# Fitting a nanobody to the strand and helices of a putative quinol monooxygenase

How do you bind a surface where oily side chains, charges and exposed backbone sit side by side? The hydrophobic parts favor burial, but any polar group buried along with them gives up its water and needs a new partner. That was the problem posed by this site on a putative quinol monooxygenase from Peribacillus, where a β-strand runs beside a helical surface. The binder was a 126-residue nanobody.

Target sequence, possibly one domain of the protein: MITMHGYMKINKDHRTEFLEKVKDVIAASRAETGNISYNLYENTQEQNHFVMLEEWQDEEAIEIHGKTEHFQNFLKLAQSFLLEAPVIKRIS

Starting nanobody: EVQLVESGGGLVQPGGSLRLSCAASGRTSRSLAMAWFRQAPGQEREFVAGINLLSGGTLYADSVRGRFTNSRDNSKNTLYLQMNSLRAEDTAVYYCAASETLRLDLRLMGESVDYWGQGTLVTVSS

Computed backbone of the complex, before any changes:
């Protein structure tokens, strides 16, 4: 089991649209065979600062996820919502 | 941890070619990005070429686009930099870098590099 964090700082003017669009990538990512969990959290002391907490079966699952259309499309769309480029960290 | 060892540097004439190698060892499966940086005497270290290890996507600094090719051999944990049409301004120490953090704009990778190699000197001179 591998844990990944995806950090996103959202422009407040795009919060509502971001929250609507992120539902699609969450649902599609959870449908991937190698996904264990895929959940969005917000920093309660820094509004619009989000982390996607992800658990994957193995490194192959992560590689497959990174190449999916739903992930790539979300990243392209998210560029218009974000204050800076997303940061992805390997936790485990 | 990850150890990075660069090789392939040397003296070459303008217009010539060199191929740099970076051998990665240790816990390499945790890396999400790898890149080449370079530093000329008296200058800041600068991004040259990077690879997103999740997608396989590559990105090049404008100064080397079309002349340098970054590639990876996963079976050997080796990152390559093929440098063609070399110019005097390409003279620098070239460093391999790896990170467990992926910035999707790879040009910003220098802010989050976890492991650096020792560097290999490339001199372009007649």
């Amino acid at each position: 089991m591998i844990t990944m964090h995806g950090y996103m700082k959202i422009n407040k003017d795009h919060r509502t649209e971001f929250l609507e669009k992120v539902k699609d990538v969450i649902a599609a990512s959870r449908a991937e065979t190698g996904n264990i969990s895929y959940n969005l959290y917000e920093n309660t002391q820094e509004q619009n600062h989000f982390v996607m907490l992800e658990e994957w079966q193995d490194e192959e699952a992560i590689e497959i996820h990174g190449k999916t259309e739903h992930f790539q499309n979300f990243l392209k769309l998210a560029q218009s919502f974000l204050l800076e480029a997303p940061v992805i960290k390997r936790i485990s | 941890e990850v150890q990075l060892v660069e090789s392939g540097g040397g003296l070459v004439q303008p217009g010539g070619s060199l191929r740099l190698s970076c051998a990665a060892s240790g816990r390499t499966s945790r890396s999400l990005a790898m890149a080449w940086f370079r530093q000329a005497p008296g200058q800041e270290r600068e991004f040259v070429a990077g690879i997103n290890l999740l997608s396989g996507g590559t990105l090049y600094a404008d100064s080397v686009r079309g002349r340098f090719t970054n590639s990876r051999d996963n079976s050997k944990n080796t990152l390559y930099l093929q440098m063609n049409s070399l110019r005097a301004e390409d003279t620098a120490v070239y460093y391999c870098a790896a990170s467990e953090t992926l910035r999707l704009d790879l040009r910003l990778m220098g802010e989050s590099v976890d492991y650096w190699g020792q560097g290999t000197l490339v001199t372009v001179s007649s």

Residues are numbered sequentially along each chain, without an antibody numbering scheme. All structures and binding effects here came from computation, not experiment.

At the start, the nanobody's CDR3 loop lay along the target strand, with Glu100 and Leu102 making backbone hydrogen bonds to the target's Arg90 and Ile88. Thr101 and Leu104 added side-chain contacts, as did Ser29, Arg30 and Leu32 in CDR1. Each variant carried one mutation, made on the best design so far.

## L104V

L104V yielded a binder predicted to grip the target more firmly than the starting design. In CDR3, Leu104 had touched the target's Leu75 and Pro86. The shorter valine gave up Leu75, settled against Ala85 and Pro86, and formed a backbone-to-backbone hydrogen bond with Pro86. Elsewhere, the binder's Arg30 gained a hydrogen bond to the backbone of target Ser92.

Valine favors an extended backbone, which may have helped the loop pair with the target. The mutation was carried forward.

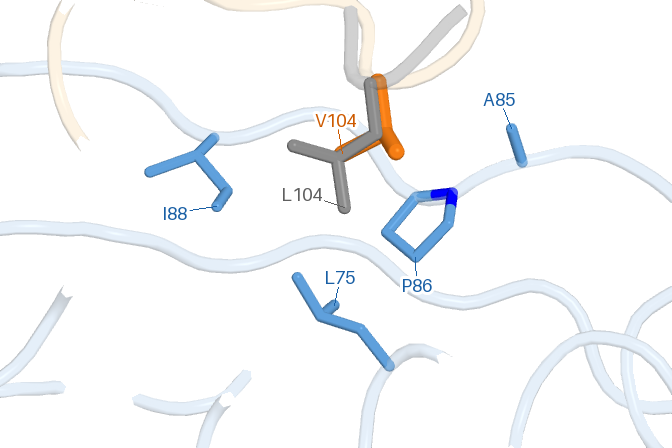
L104V beside target Leu75, Ala85, Pro86 and Ile88, with the old side chain in gray, the new one in orange and target residues in blue. Each close-up shows one of several predicted models, with close polar atoms joined by dashes; the description keeps to bonds found in a majority of the models.

## L54Q

In the model, L54Q left the binder much worse at binding than the best design so far. Leu54, in CDR2, had rested on the target's Ile88, whereas glutamine lay against Ile62. That put a polar amide among hydrocarbon side chains with no hydrogen bond to show for it, probably a poor trade for the water it gave up.

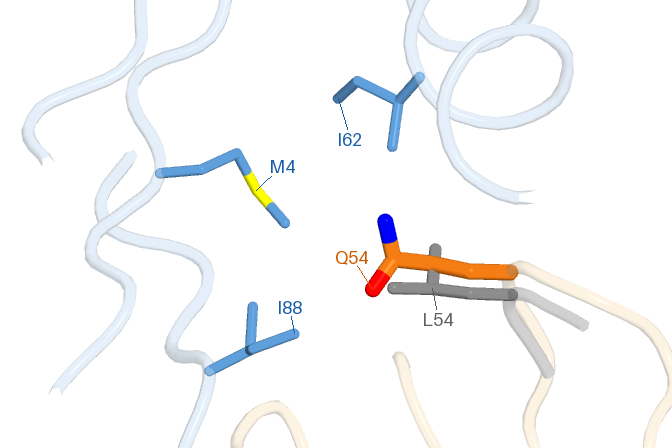
L54Q with target Met4, Ile62 and Ile88.

## E100Q

The binder with E100Q was predicted to fall far short of the best design so far. This CDR3 position kept its backbone hydrogen bond with the target's Arg90, but the binder's Arg30 lost its bond to target Ser92.

Glutamine has nearly the shape of glutamate without the charge. That charge may have eased the crowding of positive groups around binder Arg30 and target Arg90, although no salt bridge from Glu100 to the target appeared.

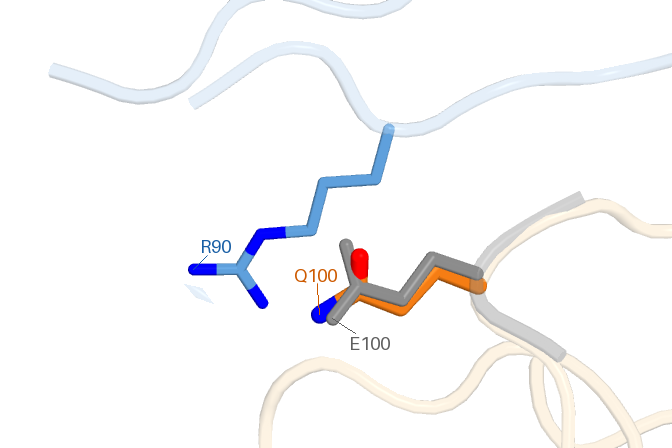
E100Q with target Arg90.

## R30D

With R30D, the predicted hold on the target loosened sharply. Arg30, in CDR1, had lain against the target's Arg90 while hydrogen bonding to the backbone of Ser92. With aspartate, the complex could not be modelled reliably.

On charge alone, an acid beside Arg90 looks attractive. But arginines can rest against one another despite their like charges, and aspartate is much shorter and cannot donate a side-chain hydrogen bond. Reach and bonding may have counted for more than charge.

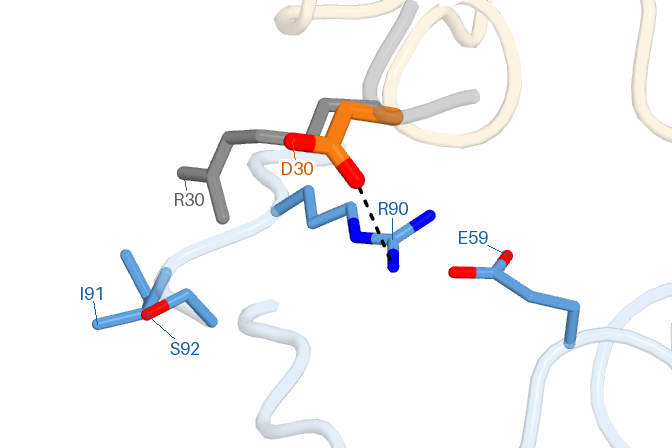
R30D with target Glu59, Arg90, Ile91 and Ser92.

## R30N

When R30N was made, computed affinity dropped steeply. Again, no trustworthy binding arrangement emerged to replace Arg30's contacts with target Arg90 and Ser92. Asparagine is neutral and can donate hydrogen bonds, so the aspartate result was unlikely to be about negative charge alone. Both residues lack arginine's length.

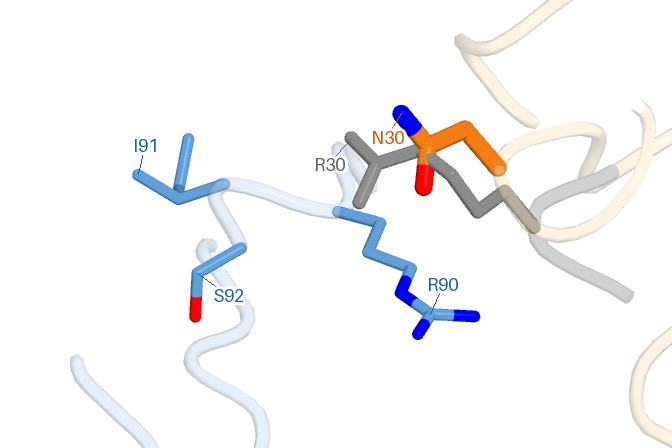
R30N with target Arg90, Ile91 and Ser92.

## T101E

Relative to the best design so far, T101E greatly weakened the predicted association. Thr101, in CDR3, had sat against the target's Lys89. Glutamate could in principle pair with that lysine, but the binder's placement became too uncertain to read any contacts.

Position 101 lies between two residues that bond to the target's backbone. Threonine's preference for strand geometry may have supported that pairing.

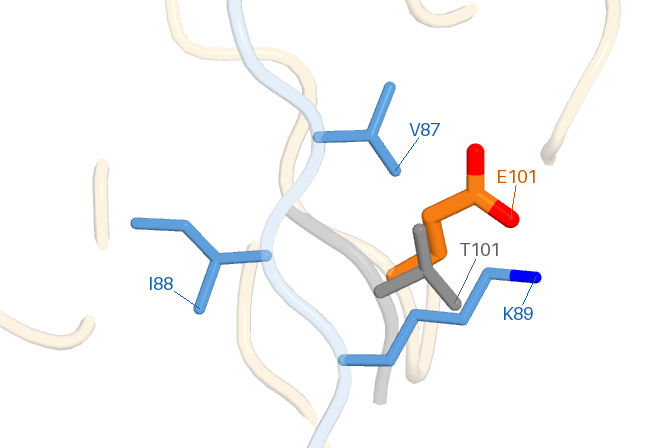
T101E with target Val87, Ile88 and Lys89.

## E100L

E100L gave a binder expected to grip far less firmly than the best design so far. The backbone bond to target Arg90 survived, but CDR1 lost its hydrogen bonds from Ser29 to target Glu59 and from Arg30 to target Ser92.

Polar and hydrophobic replacements had now both disturbed the neighboring loop. This suggested that Glu100's carboxylate helped keep CDR1 in position.

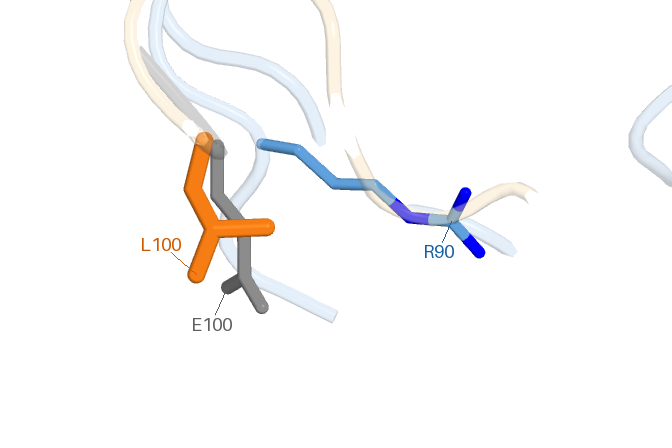
E100L with target Arg90.

## R30M

R30M appeared to make the modelled binder much poorer at binding. Methionine was long enough to touch the target's Arg90 and Ser92, but the hydrogen bond to Ser92 was gone, as was the one from binder Ser29 to target Glu59.

Length alone was apparently not enough. Of the residues tried here, only arginine combined a long reach with a hydrogen-bond donor at the tip.

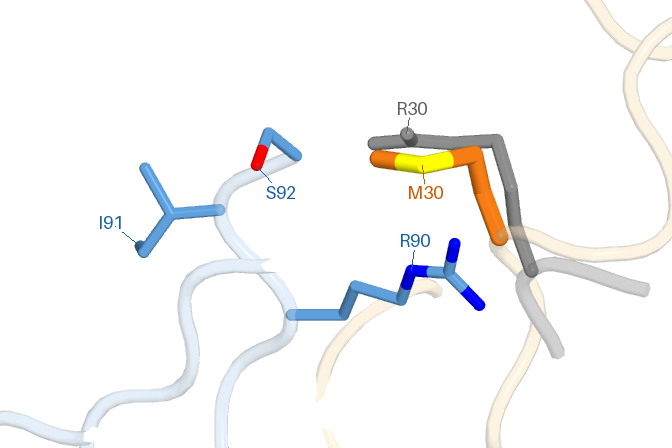
R30M with target Arg90, Ile91 and Ser92.

## L32F

The L32F binder underperformed the best design so far in the prediction. Leu32, in CDR1, nestled among the target's Met4, Ile88, Lys89 and Arg90, and phenylalanine touched the same residues. The contacts therefore did not explain the decline, though a rigid ring may have fitted that space less comfortably.

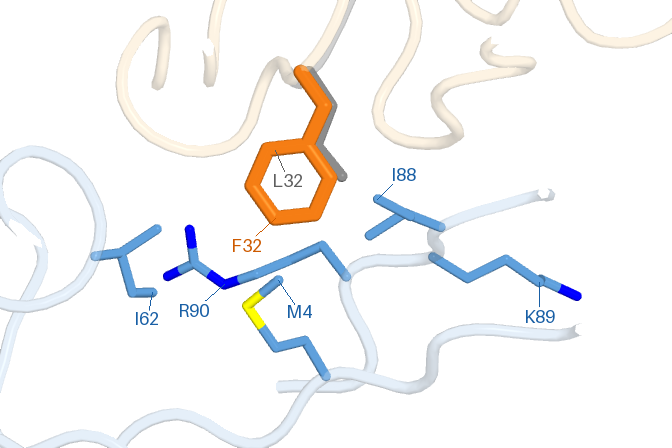
L32F with target Met4, Ile62, Ile88, Lys89 and Arg90.

## S29A

With S29A, the computed hold slackened. Ser29, in CDR1, had made a hydrogen bond to the target's Glu59 and a backbone hydrogen bond to Arg90. Alanine made neither and only grazed Arg90, and the neighboring Arg30 lost its bond to target Ser92. Serine's hydroxyl, a good donor for a carboxylate, seemed to steady this whole stretch of loop.

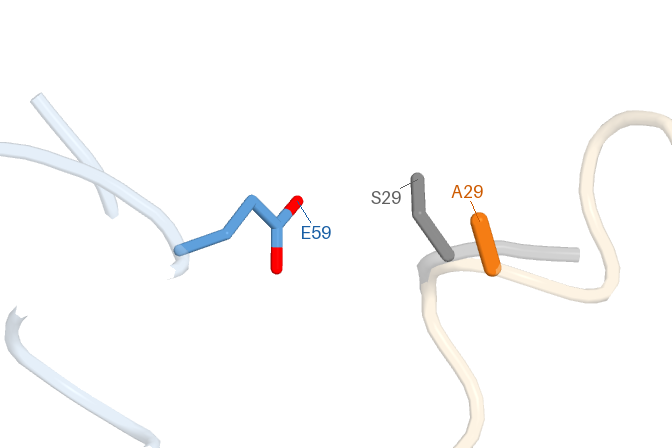
S29A with target Glu59.

## S29D

Predicted affinity slipped when S29D was made. Aspartate kept the backbone hydrogen bond to target Arg90, but placed a negative charge near Glu59, where serine had offered a hydrogen bond. The link from binder Arg30 to target Ser92 disappeared too. Like alanine, aspartate had no donor for Glu59, and it probably added repulsion.

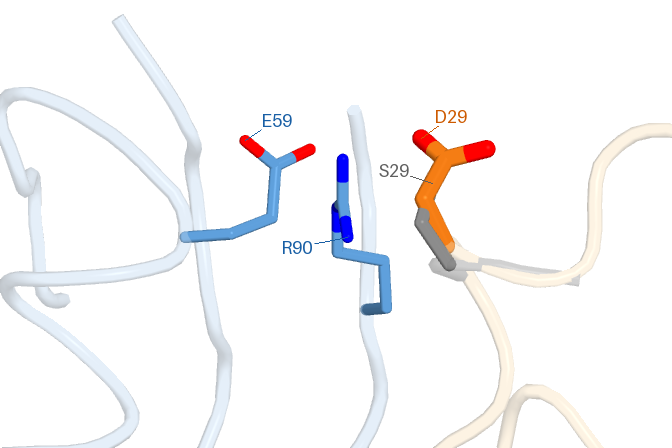
S29D with target Glu59 and Arg90.

## V104W

Compared with the best design so far, V104W strengthened the modelled association. Valine had touched the target's Ala85 and Pro86. Tryptophan kept the backbone hydrogen bond with Pro86 and spread across Phe71, Leu75, Pro86 and Ile88.

Its broad ring spanned the hydrophobic surface from strand to helix, probably burying more of it. Valine's earlier advantage over leucine thus seemed to reflect backbone pairing more than small size. Trp104 was carried forward.

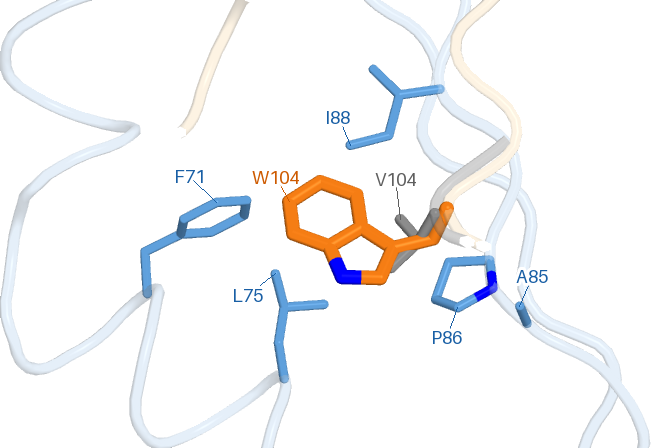
V104W with target Phe71, Leu75, Ala85, Pro86 and Ile88.

## E100Q alongside Trp104

E100Q, now made on the Trp104 design, produced a binder predicted to grip less firmly than the best design so far. As before, the backbone bond with target Arg90 remained while binder Arg30 lost its bond to target Ser92. The penalty was milder this time, but the repeat supported an indirect role for Glu100's charge.

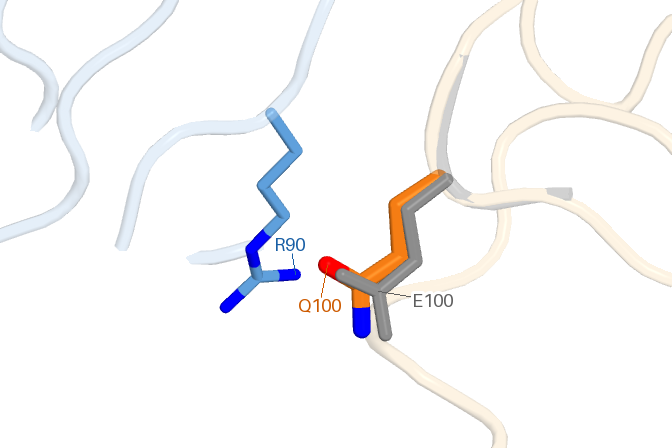
E100Q on the Trp104 design, with target Arg90.

## L54P

In the model, L54P left the binder far worse at binding. Leucine had supplied a hydrophobic contact with the target's Ile88, and with proline no dependable complex emerged. Proline has little reach, lacks a backbone NH and restricts the chain's shape, so it may have both removed that contact and distorted CDR2.

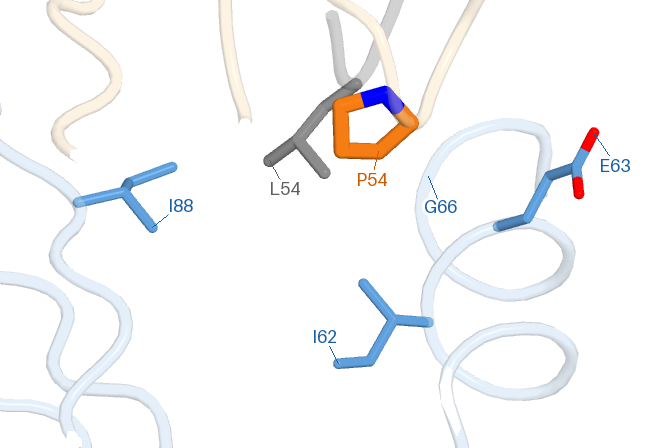
L54P with target Ile62, Glu63, Gly66 and Ile88.

## S55A

The binder with S55A was predicted to outbind the best design so far by a wide margin. Ser55, in CDR2, had made no consistent contact with the target. Alanine sat against the helical residue Gln72 and formed a backbone hydrogen bond to it.

A methyl group cannot hydrogen bond, so its effect was presumably on fit. Removing a hydroxyl that preferred water may have let the loop settle against the helix. Ala55 was carried forward.

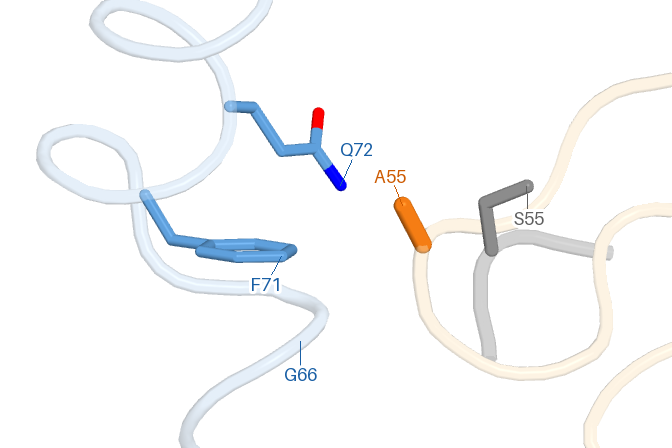
S55A with target Gly66, Phe71 and Gln72.

## W104I

With W104I, the modelled hold on the target loosened. In the best design so far, Trp104 touched the target's Phe71, Leu75, Ala85, Pro86 and Ile88. Isoleucine retained Leu75 and Pro86, along with the backbone hydrogen bond, but lost the others. With that bond present in both designs, the comparison pointed to tryptophan's wider hydrophobic coverage as its advantage.

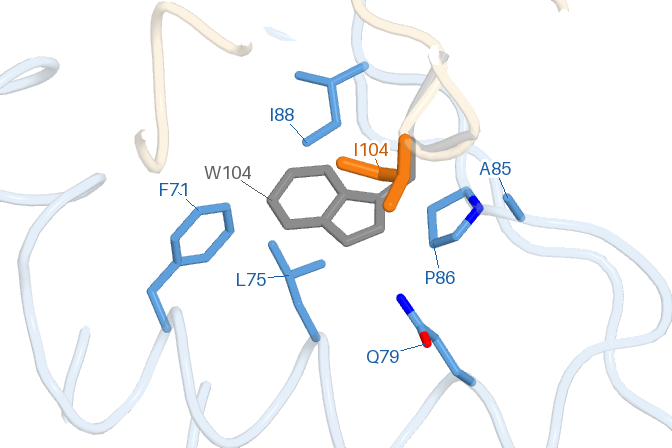
W104I with target Phe71, Leu75, Gln79, Ala85, Pro86 and Ile88.

## L54V

L54V lowered the expected affinity. By this stage, Leu54 touched the target's Gly66 and Phe71 as well as Ile88, and valine kept only Phe71. Valine is hydrophobic but a carbon shorter, and apparently could not bridge helix and strand. Together with the glutamine and proline variants, this suggested that the position needed both nonpolar character and reach.

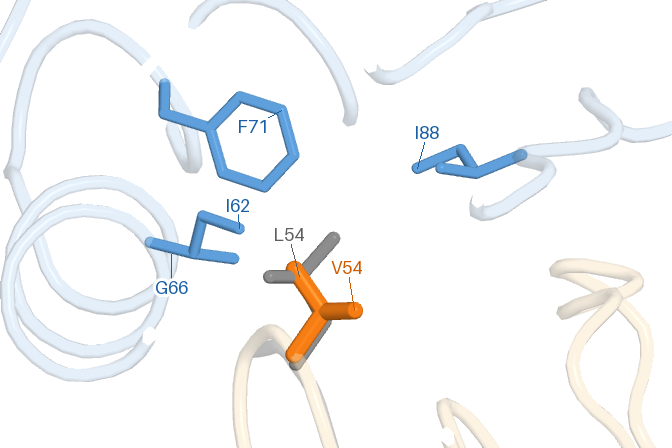
L54V with target Ile62, Gly66, Phe71 and Ile88.

## G56E

Relative to the best design so far, G56E weakened the computed association. Gly56, in CDR2, had only brushed the target's Lys67, while glutamate lay against it and formed a salt bridge.

The contacts alone did not account for the loss. Exposed salt bridges often contribute little, and glycine may have allowed a loop shape that glutamate found harder to adopt.

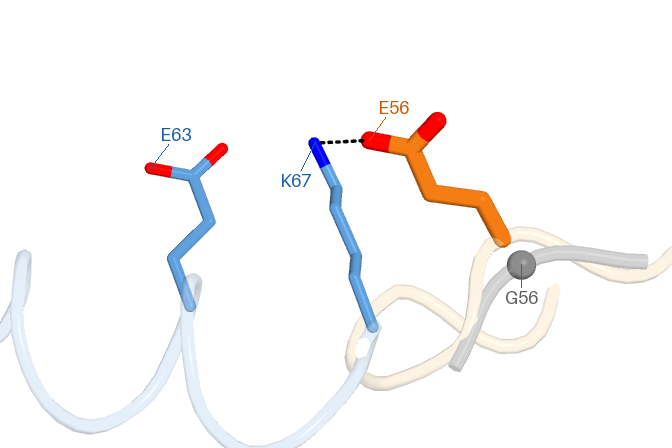
G56E with target Glu63 and Lys67.

## A55D

A55D yielded a binder predicted to hold the target less firmly than the best design so far. Aspartate hydrogen bonded to target Gln72, replacing alanine's close contact and backbone bond. Next door, the binder's Leu54 lost touch with target Gly66 and Phe71. As with serine, a polar side chain here seemed to keep CDR2 from its closest fit.

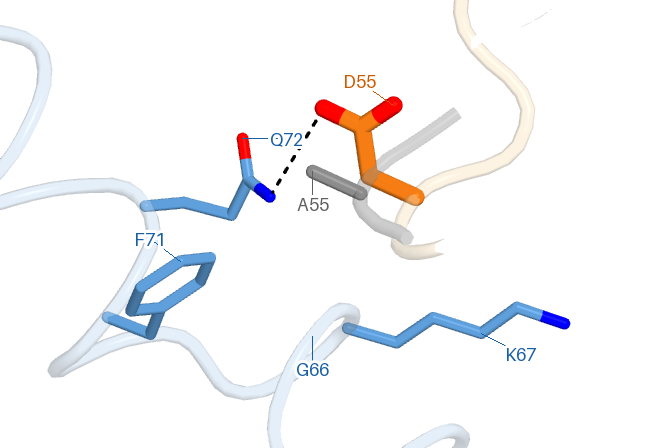
A55D with target Gly66, Lys67, Phe71 and Gln72.

## The resulting design

The best design overall carried S55A and L104W, the latter reached by way of valine. It was predicted to bind far better than the starting nanobody, with a confidently modelled interface.

Final sequence: EVQLVESGGGLVQPGGSLRLSCAASGRTSRSLAMAWFRQAPGQEREFVAGINLLAGGTLYADSVRGRFTNSRDNSKNTLYLQMNSLRAEDTAVYYCAASETLRWDLRLMGESVDYWGQGTLVTVSS

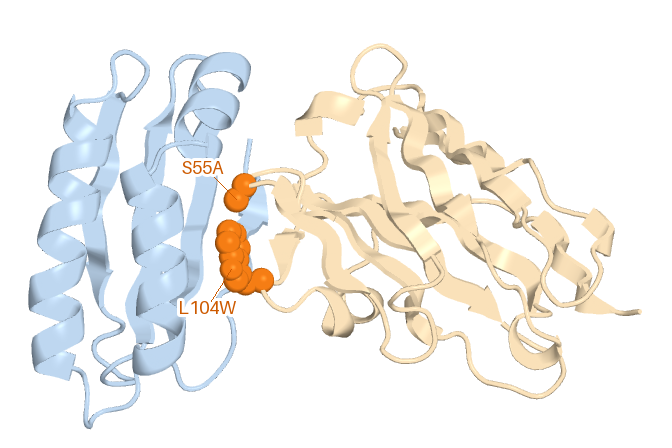
The whole final complex, with the target in pale blue, the binder in pale orange and the side chains that differ from the start as orange spheres.

## What this target wants from a binder

The predictions favored backbone pairing along the target's edge, with binder positions 100, 102 and 104 bonding to Arg90, Ile88 and Pro86. Within that stretch, they preferred glutamate at 100, threonine at 101 and a large aromatic at 104, where tryptophan reached across to the target's Phe71 and Leu75.

Around the target's Ile88, they favored leucine at binder positions 32 and 54. Leu102 also sat there, but was never varied. Against the helices, small residues did best, with alanine at 55 beside target Gln72 and glycine at 56 near Lys67. In CDR1, the preference was for well-placed hydrogen-bond donors: serine at 29 for target Glu59, and a long arginine at 30 for the backbone of Ser92.

The models argued against extra bulk at 32, a polar or shorter residue at 54, a polar one at 55, and removing the charge at 100. They also discouraged adding acids simply because the target has a positive charge nearby, since doing so at 30, 56 or 101 lowered predicted binding each time.